Researcher: What surface does this nanobody cover on its target, an (S)-ureidoglycine aminohydrolase cupin domain-containing protein?

The target: MTTNAQSTPSFAVHIPDAELEAEPLDPAQIVSGAPVVTGKVLWESADGKQVRGIWQITPGVVTDTEANELFVVVSGRATIEVEGGAVIEVGPGDAAVLREGDRTTWTVHETLRKAYHISL

The starting nanobody: QVQLQESGGGLVQAGGSLRLSCAASRSSGFKIPFNWYRQPPGMQRELVATIRLTDRTEYADSVKGRFTISRDRARNTVYLQMNSLKPEDTGVYYCNALYVNLATGEDFDYWGQGTQVTVSS

Predicted structure:
């Protein structure tokens, strides 16, 4: 165990092979199905207000309240409905931008894995 | 609302071990490091250990090598393994989590009720 005051060195990750850990949803977020969320935080800013990572969800329907986010879909497919706004279809190779406070419903058609950056 | 519940405190002889647990209720928008603090008798609360979102850990100098913070993400529980306990480790141990409201960006501190650790010589 160490105290680490130094920044994390630069690195790369092969996203399809990354080992992800459970990130259980609040049960209130689940509309239908039995979606399973896993993820791995790759980096966070010192103040915790910016986060970069990998996130995965299996098929189902879930709701969320979003942060300012850019994500790129590596695999899978989903429909994202933004309350009072757009309906967004995403699949492999797509990037999406979500705004802080967006209330969304995700319909996950195929297990979706994405890389993301969130700013708070 | 986030609720934090500590457990695992008690009376132990110097040189002994205890494992503290901090269970967090699930809620949307919960994205923060977990901390263990302690309050020795007659003293101010002090930071003991932190586990960050990346699982990077940090420790107060006084506990390095003796205490280990860890996390079970599936159970939303953080642990503090305390080995080689000394009388100066006596105090009330608190877990602490920062909640960031994703809709507004406001930060809130959540604290458990505390669990007493008493190390006798």
């Amino acid at each position: 165990m160490t105290t680490n005051a130094q920044s994390t060195p630069s690195f790369a990750v092969h996203i399809p092979d990354a080992e992800l850990e459970a990130e259980p949803l609040d049960p209130a977020q689940i509309v239908s199905g039995a979606p399973v969320v896993t993820g791995k935080v790759l980096w966070e800013s010192a103040d915790g207000k910016q986060v970069r990572g990998i996130w995965q969800i299996t098929p189902g329907v879930v709701t969320d309240t979003e942060a300012n986010e850019l994500f790129v879909v590596v695999s899978g497919r989903a429909t994202i409905e933004v309350e009072g706004g757009a309906v967004i279809e995403v699949g492999p190779g797509d990037a999406a931008v979500l705004r802080e406070g967006d209330r969304t419903t995700w319909t996950v058609h195929e297990t979706l894995r994405k890389a993301y950056h969130i700013s708070l | 609302q986030v609720q934090l519940q500590e457990s695992g405190g008690g009376l132990v002889q110097a040189g002994g071990s205890l494992r503290l647990s901090c269970a967090a209720s699930r809620s949307s928008g919960f994205k923060i490091p977990f901390n263990w603090y302690r309050q020795p008798p007659g003293m101010q609360r002090e930071l003991v250990a932190t586990i960050r979102l990346t699982d990077r850990t940090e420790y107060a100098d006084s506990v390095k090598g003796r205490f280990t913070i860890s996390r079970d993400r599936a159970r939303n529980t953080v642990y503090l393994q305390m080995n080689s306990l000394k009388p100066e480790d006596t105090g009330v141990y608190y877990c602490n989590a920062l909640y960031v409201n994703l809709a507004t960006g406001e930060d809130f501190d959540y604290w458990g009720q505390g669990t007493q650790v008493t190390v006798s010589s």

Modeller: It covers exposed strands and neighbouring loops, a mix of acidic and hydrophobic patches. Numbering runs sequentially along each chain, without an antibody scheme. Every structure and outcome here is computed, not measured.

Researcher: Claim: R52->Y with T54->L, in CDR2, binds better than the starting design. Agree?

Modeller: Disagree; it is predicted to bind far worse, with no reliable pose. Binder R52 originally forms a salt bridge with target E44 and hydrogen-bonds to the A46 backbone, while binder T54 rests on target W43. Tyrosine cannot supply that charge, though either mutation could be responsible.

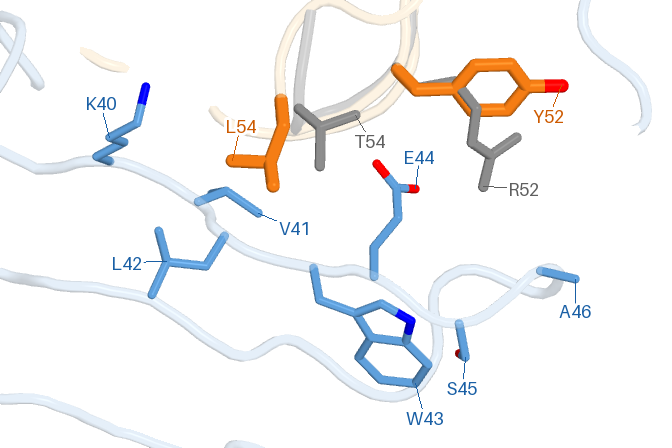
R52->Y and T54->L, overlaid on the earlier pose near target W43, E44 and A46, with old side chains gray, new ones orange and target residues blue. These views use one predicted model apiece and draw its polar contacts as dashes; the text counts only contacts that most of the models share.

Researcher: Is R26->Q with E58->P and D107->G an upgrade or a downgrade?

Modeller: A large predicted downgrade, without a dependable pose. The variant replaces CDR1's R26, which lies against target P24, and removes the salt bridge from CDR3's D107 to target K49. CDR2's E58 only grazes the target, but proline might distort the backbone there.

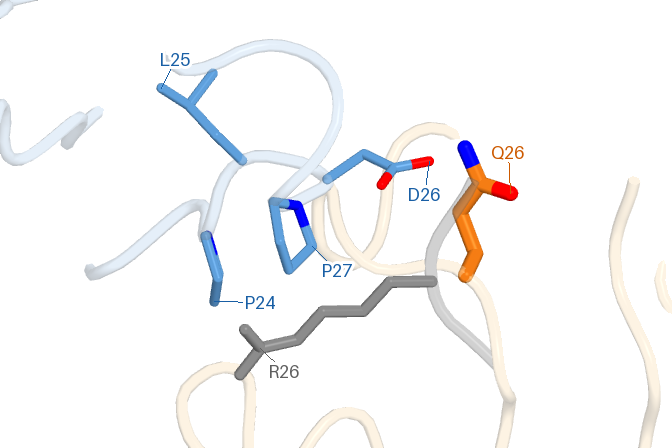
R26->Q, overlaid on the earlier pose near target P24 and D26.

Researcher: Rate S28->N and F30->Y in CDR1, with N101->D in CDR3.

Modeller: Beneficial, the prediction says, and all three carry forward. Binder Y30 settles on target I118 and L120, where phenylalanine had no stable contact. Position 28 loses its contacts with target D26 and Q29, and position 101 has none either way. Covering hydrophobic side chains with a ring plausibly helps, but Y30 is not tested alone.

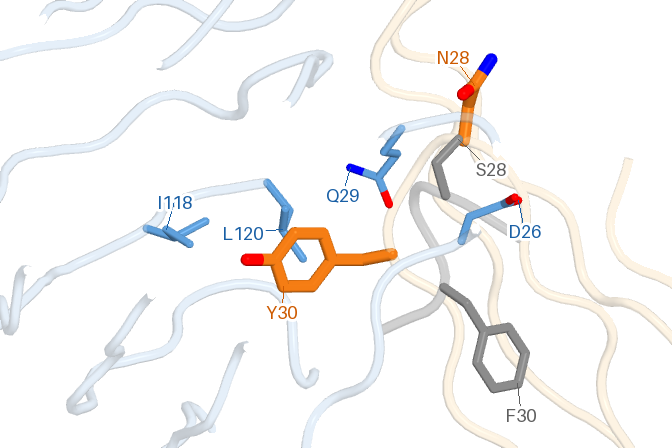
F30->Y and S28->N near target D26, Q29, I118 and L120.

Researcher: Say what L53->T, in CDR2, does to the interaction.

Modeller: It loosens the modelled interaction. Leucine packs against target V41, E44 and V51. Threonine keeps the V41 packing and adds a hydrogen bond to E44, which apparently does not compensate for the altered fit.

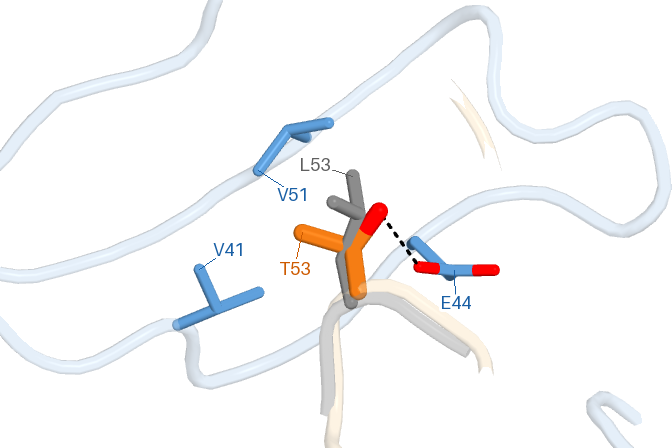
L53->T near target V41, E44 and V51.

Researcher: Does R26->P with L53->Y and R56->N improve or spoil binding?

Modeller: It spoils predicted binding badly, leaving no trustworthy pose. Binder R26 had lain along target P24 and D26, while CDR2's R56 only brushed target T8. Proline may constrain CDR1, or tyrosine may crowd leucine's site; the effects cannot be separated.

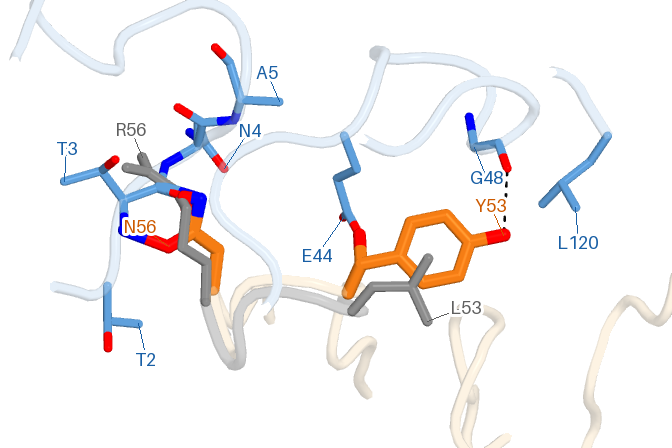
L53->Y and R56->N near target T3, A5 and E44.

Researcher: Is K31->Y with P33->R, in CDR1, worse than the best design so far?

Modeller: No, it is predicted to be better, and both stay. Neither original residue holds a contact, nor does Y31. Binder R33 donates a hydrogen bond to the target's A46 backbone, while binder T54 loses its backbone bond to target E44. Arginine's reach may help, as may removing proline.

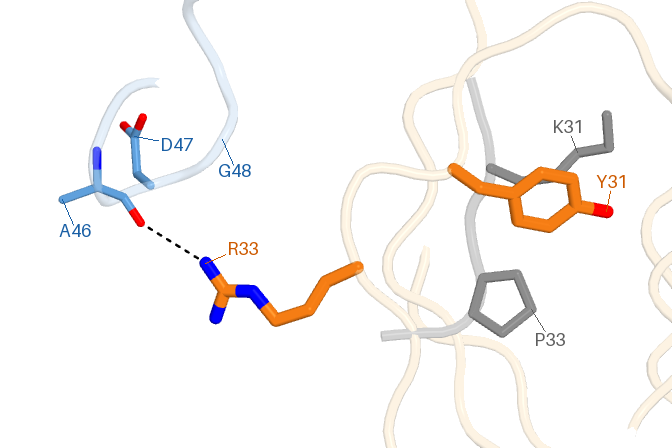
P33->R and K31->Y near target A46, D47 and G48, with the old binder overlaid on the new pose.

Researcher: Claim: N28->G with L53->R and G105->R beats the best design so far. Agree?

Modeller: Disagree; predicted binding is about equal, so none is kept. CDR3's R105 gains a salt bridge with target E100, which glycine barely reached. However, binder position 28 loses a hydrogen bond it now makes to target T65, and R53 only skims leucine's site. Gains and losses may cancel.

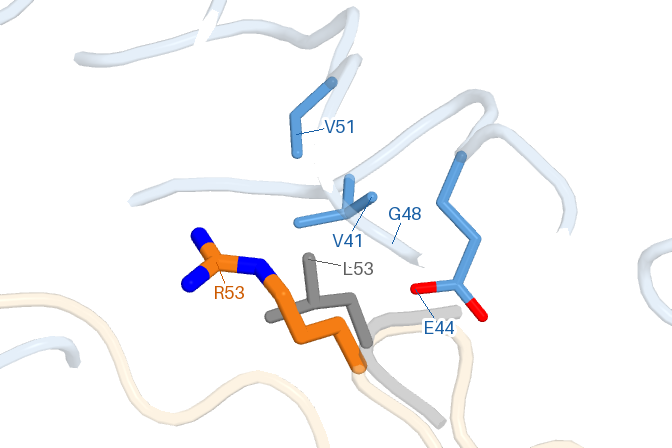
L53->R near target V41, E44 and V51.

Researcher: Is L98->P with T104->V, in CDR3, an upgrade or a downgrade?

Modeller: A predicted upgrade, and both carry forward. Neither position holds a target contact before or after, so contacts do not explain it. Proline might steady the loop's shape.

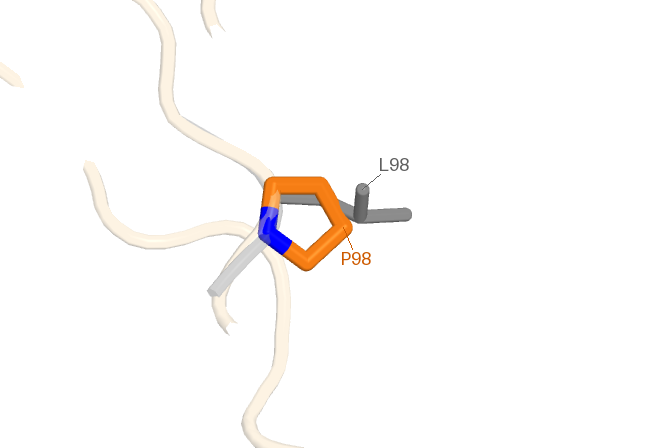
L98->P, with no target residue close enough to draw.

Researcher: Rate T57->D in CDR2, with L102->N and A103->W in CDR3.

Modeller: Very harmful in the prediction, with no convincing pose. Binder L102 had nestled against target T65, E66 and A67, and polar asparagine may suit that spot poorly. Tryptophan also adds bulk where A103 just grazed T65. T57 had no lasting contact.

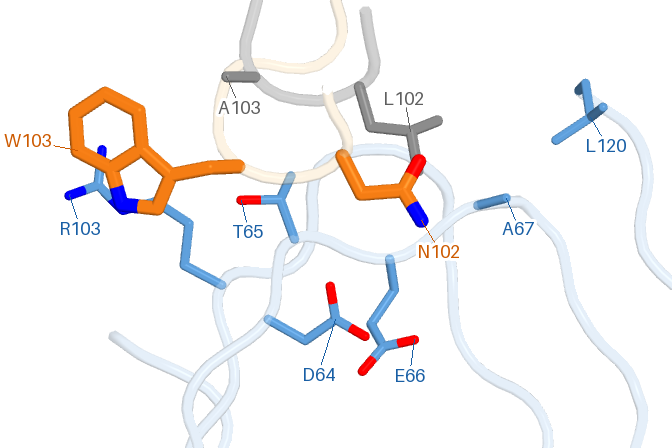
L102->N and A103->W near target T65, E66 and A67.

Researcher: Say what N28->Y with L102->Y does to the interaction.

Modeller: It greatly loosens the modelled interaction. Binder Y28 loses asparagine's contact with target T65. The pose shifts, and binder Y102 reaches target K49, V51, I118 and L120 and hydrogen-bonds to the G48 backbone. Binder Y30, I32 and V100 each lose packing, so the ring's new contacts may come at their expense.

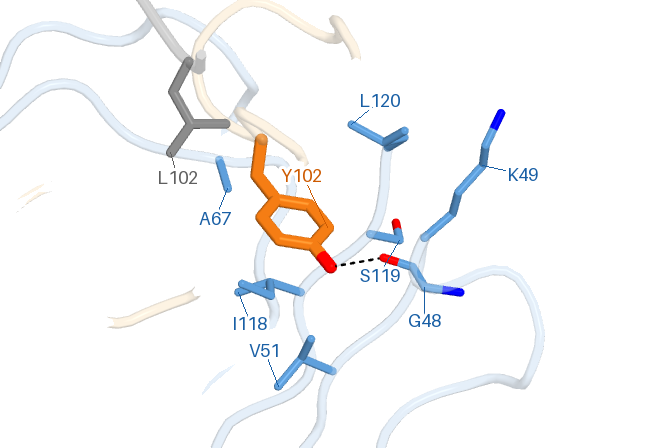
L102->Y near target K49, V51, I118 and L120, with the old binder overlaid on the new pose.

Researcher: Does N28->Q with T54->I and E58->L improve or spoil binding?

Modeller: It spoils predicted binding severely, and no credible pose emerges. Binder N28 had touched target T65, T54 sat against target W43 and E44, and E58 had no regular partner. Both variants putting a larger hydrophobe at 54 fare poorly, suggesting limited room, but neither isolates it.

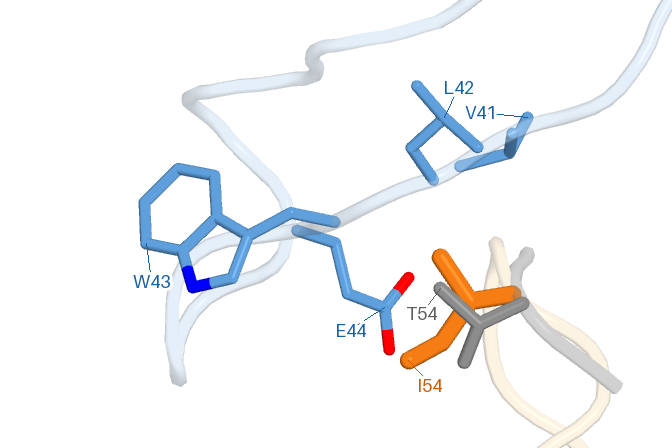
T54->I, overlaid on the earlier pose near target W43 and E44.

Researcher: Is I32->L with R33->Y, in CDR1, worse than the best design so far?

Modeller: No, it is predicted to be equivalent, and is not adopted. Binder L32 keeps isoleucine's contact with target K49 but drops G48. By now R33 only brushes target D47, as does tyrosine, so arginine's charge seems dispensable.

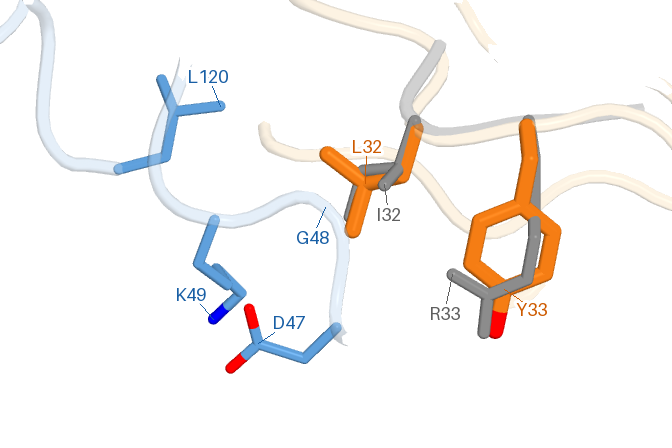
I32->L and R33->Y near target D47, G48 and K49.

Researcher: Claim: L53->N binds better than the best design so far. Agree?

Modeller: Agree, it is predicted to bind better, and it stays. Asparagine keeps target V41 but gives up V51 and the backbone bond to E44. Meanwhile binder Y30 gains target V51, N28 gains target Q29 and framework L47 gains target M1, though V100 leaves target L120. The benefit may come from neighbours resettling, so threonine's poorer result is not simply about polarity.

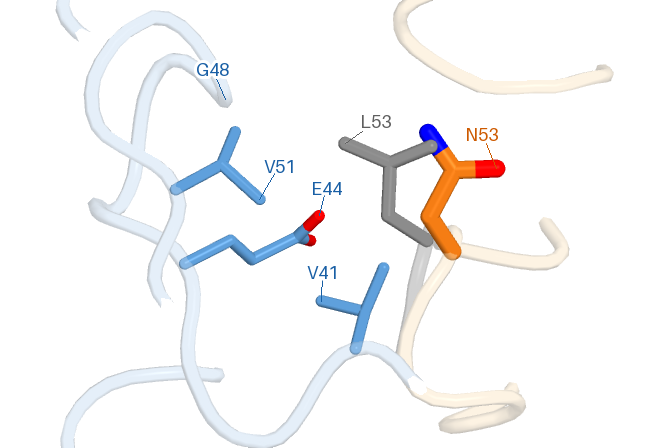
L53->N near target V41, E44 and V51.

Researcher: Is R26->K with L102->Y an upgrade or a downgrade?

Modeller: A predicted downgrade. Binder K26 adds target L25 to arginine's partners, and Y102 adds target E66 and L120 to leucine's. Yet binder N28 loses its hydrogen bond and packing with target Q29, and L47 leaves target M1. Again, extra contacts at the mutated sites accompany losses elsewhere.

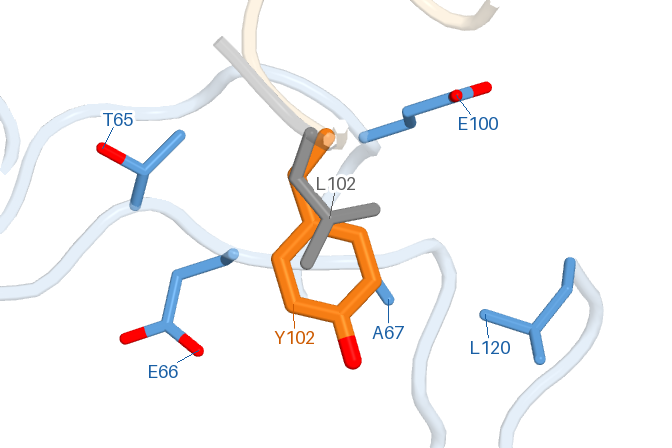
L102->Y near target T65, E66, A67 and L120.

Researcher: Rate Y30->L with N53->S.

Modeller: Very harmful, according to the prediction. Binder L30 keeps target L120 but misses V51. Binder S53 trades packing on target V41 for hydrogen bonds to E44. As with threonine, bonding to E44 from here brings no evident benefit, and the lost hydrophobic cover may matter more.

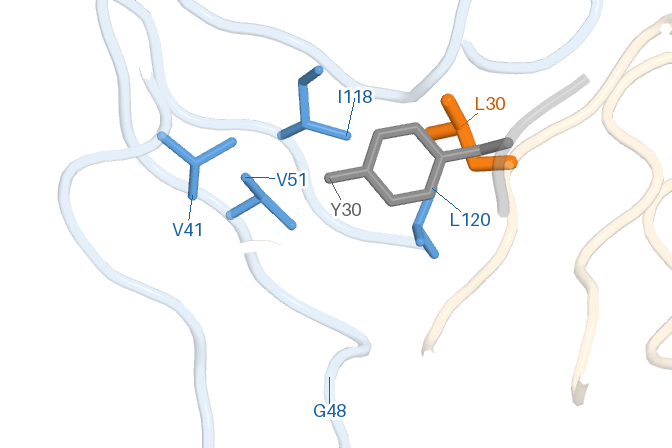
Y30->L near target V51, I118 and L120.

Researcher: Say what Y30->T with L102->I does to the interaction.

Modeller: It loosens the predicted interaction. Binder T30 also keeps target L120 and misses V51. I102 adds target L120 to leucine's contacts, but binder N28 loses its bond to target Q29, and V100 leaves target K49. Tyrosine's span may be important, though this variant cannot prove it.

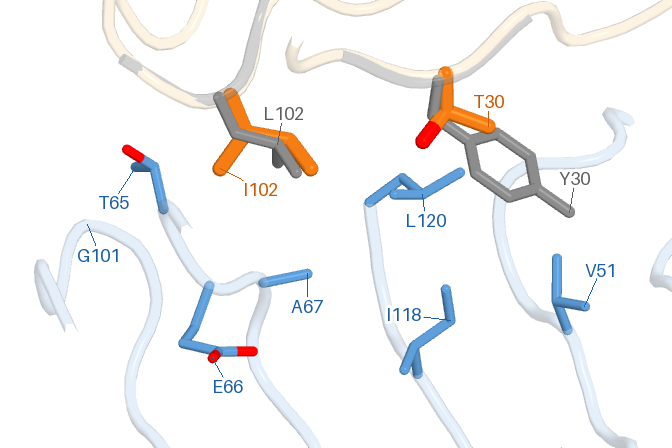
L102->I and Y30->T near target V51, T65, A67 and L120.

Researcher: Does R56->Q, in CDR2, improve or spoil binding?

Modeller: Neither, in the prediction, so arginine stays. Glutamine loses arginine's packing on target A5 and its hydrogen bond to T8, suggesting that these contacts near the chain's end contribute little.

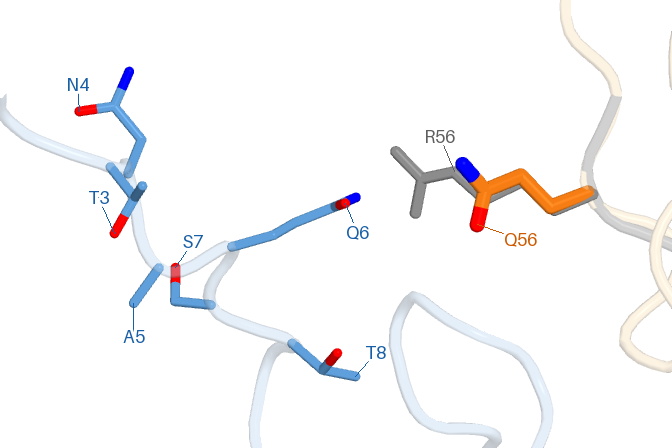
R56->Q near target A5 and T8.

Researcher: Which design is best overall?

Modeller: The one combining S28->N, F30->Y, K31->Y, P33->R, L53->N, L98->P, N101->D and T104->V. It is predicted to bind far better than the start, with a confidently modelled interface.

Its sequence: QVQLQESGGGLVQAGGSLRLSCAASRSNGYYIRFNWYRQPPGMQRELVATIRNTDRTEYADSVKGRFTISRDRARNTVYLQMNSLKPEDTGVYYCNAPYVDLAVGEDFDYWGQGTQVTVSS

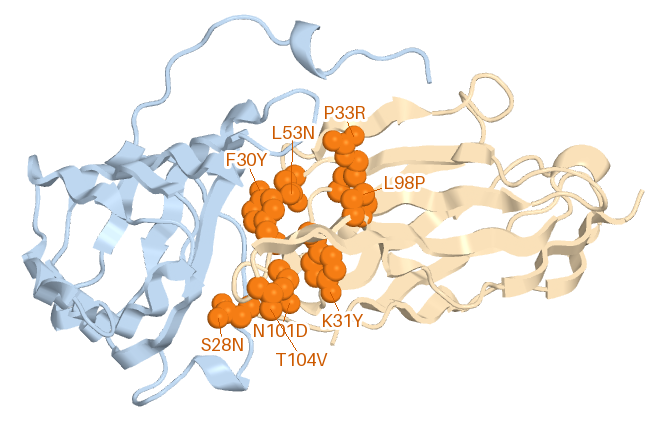
The final complex, with the target pale blue, the binder pale orange and side chains that differ from the start as orange spheres.

Researcher: What does this target want from a binder?

Modeller: The predictions favor complementary charges: binder R52 against target E44, D107 against K49, and framework R73 against E21. They favor tyrosine at binder 30 spanning target V51 and L120, leucine at 102 against target T65 and A67, and threonine at 54 beside target W43. Asparagine suits binder 28, hydrogen-bonding to target Q29 and T65, and R26 lies along target P24 and D26. Most of these preferences rest on retained contacts or combined mutations. The clearest isolated one is at 53, beside target V41, where asparagine beats leucine and leucine beats threonine.

The predictions argue against removing the salt bridges to target E44 and K49, enlarging binder 54 or 102, shrinking 30, or adding contacts that dislodge neighbouring ones.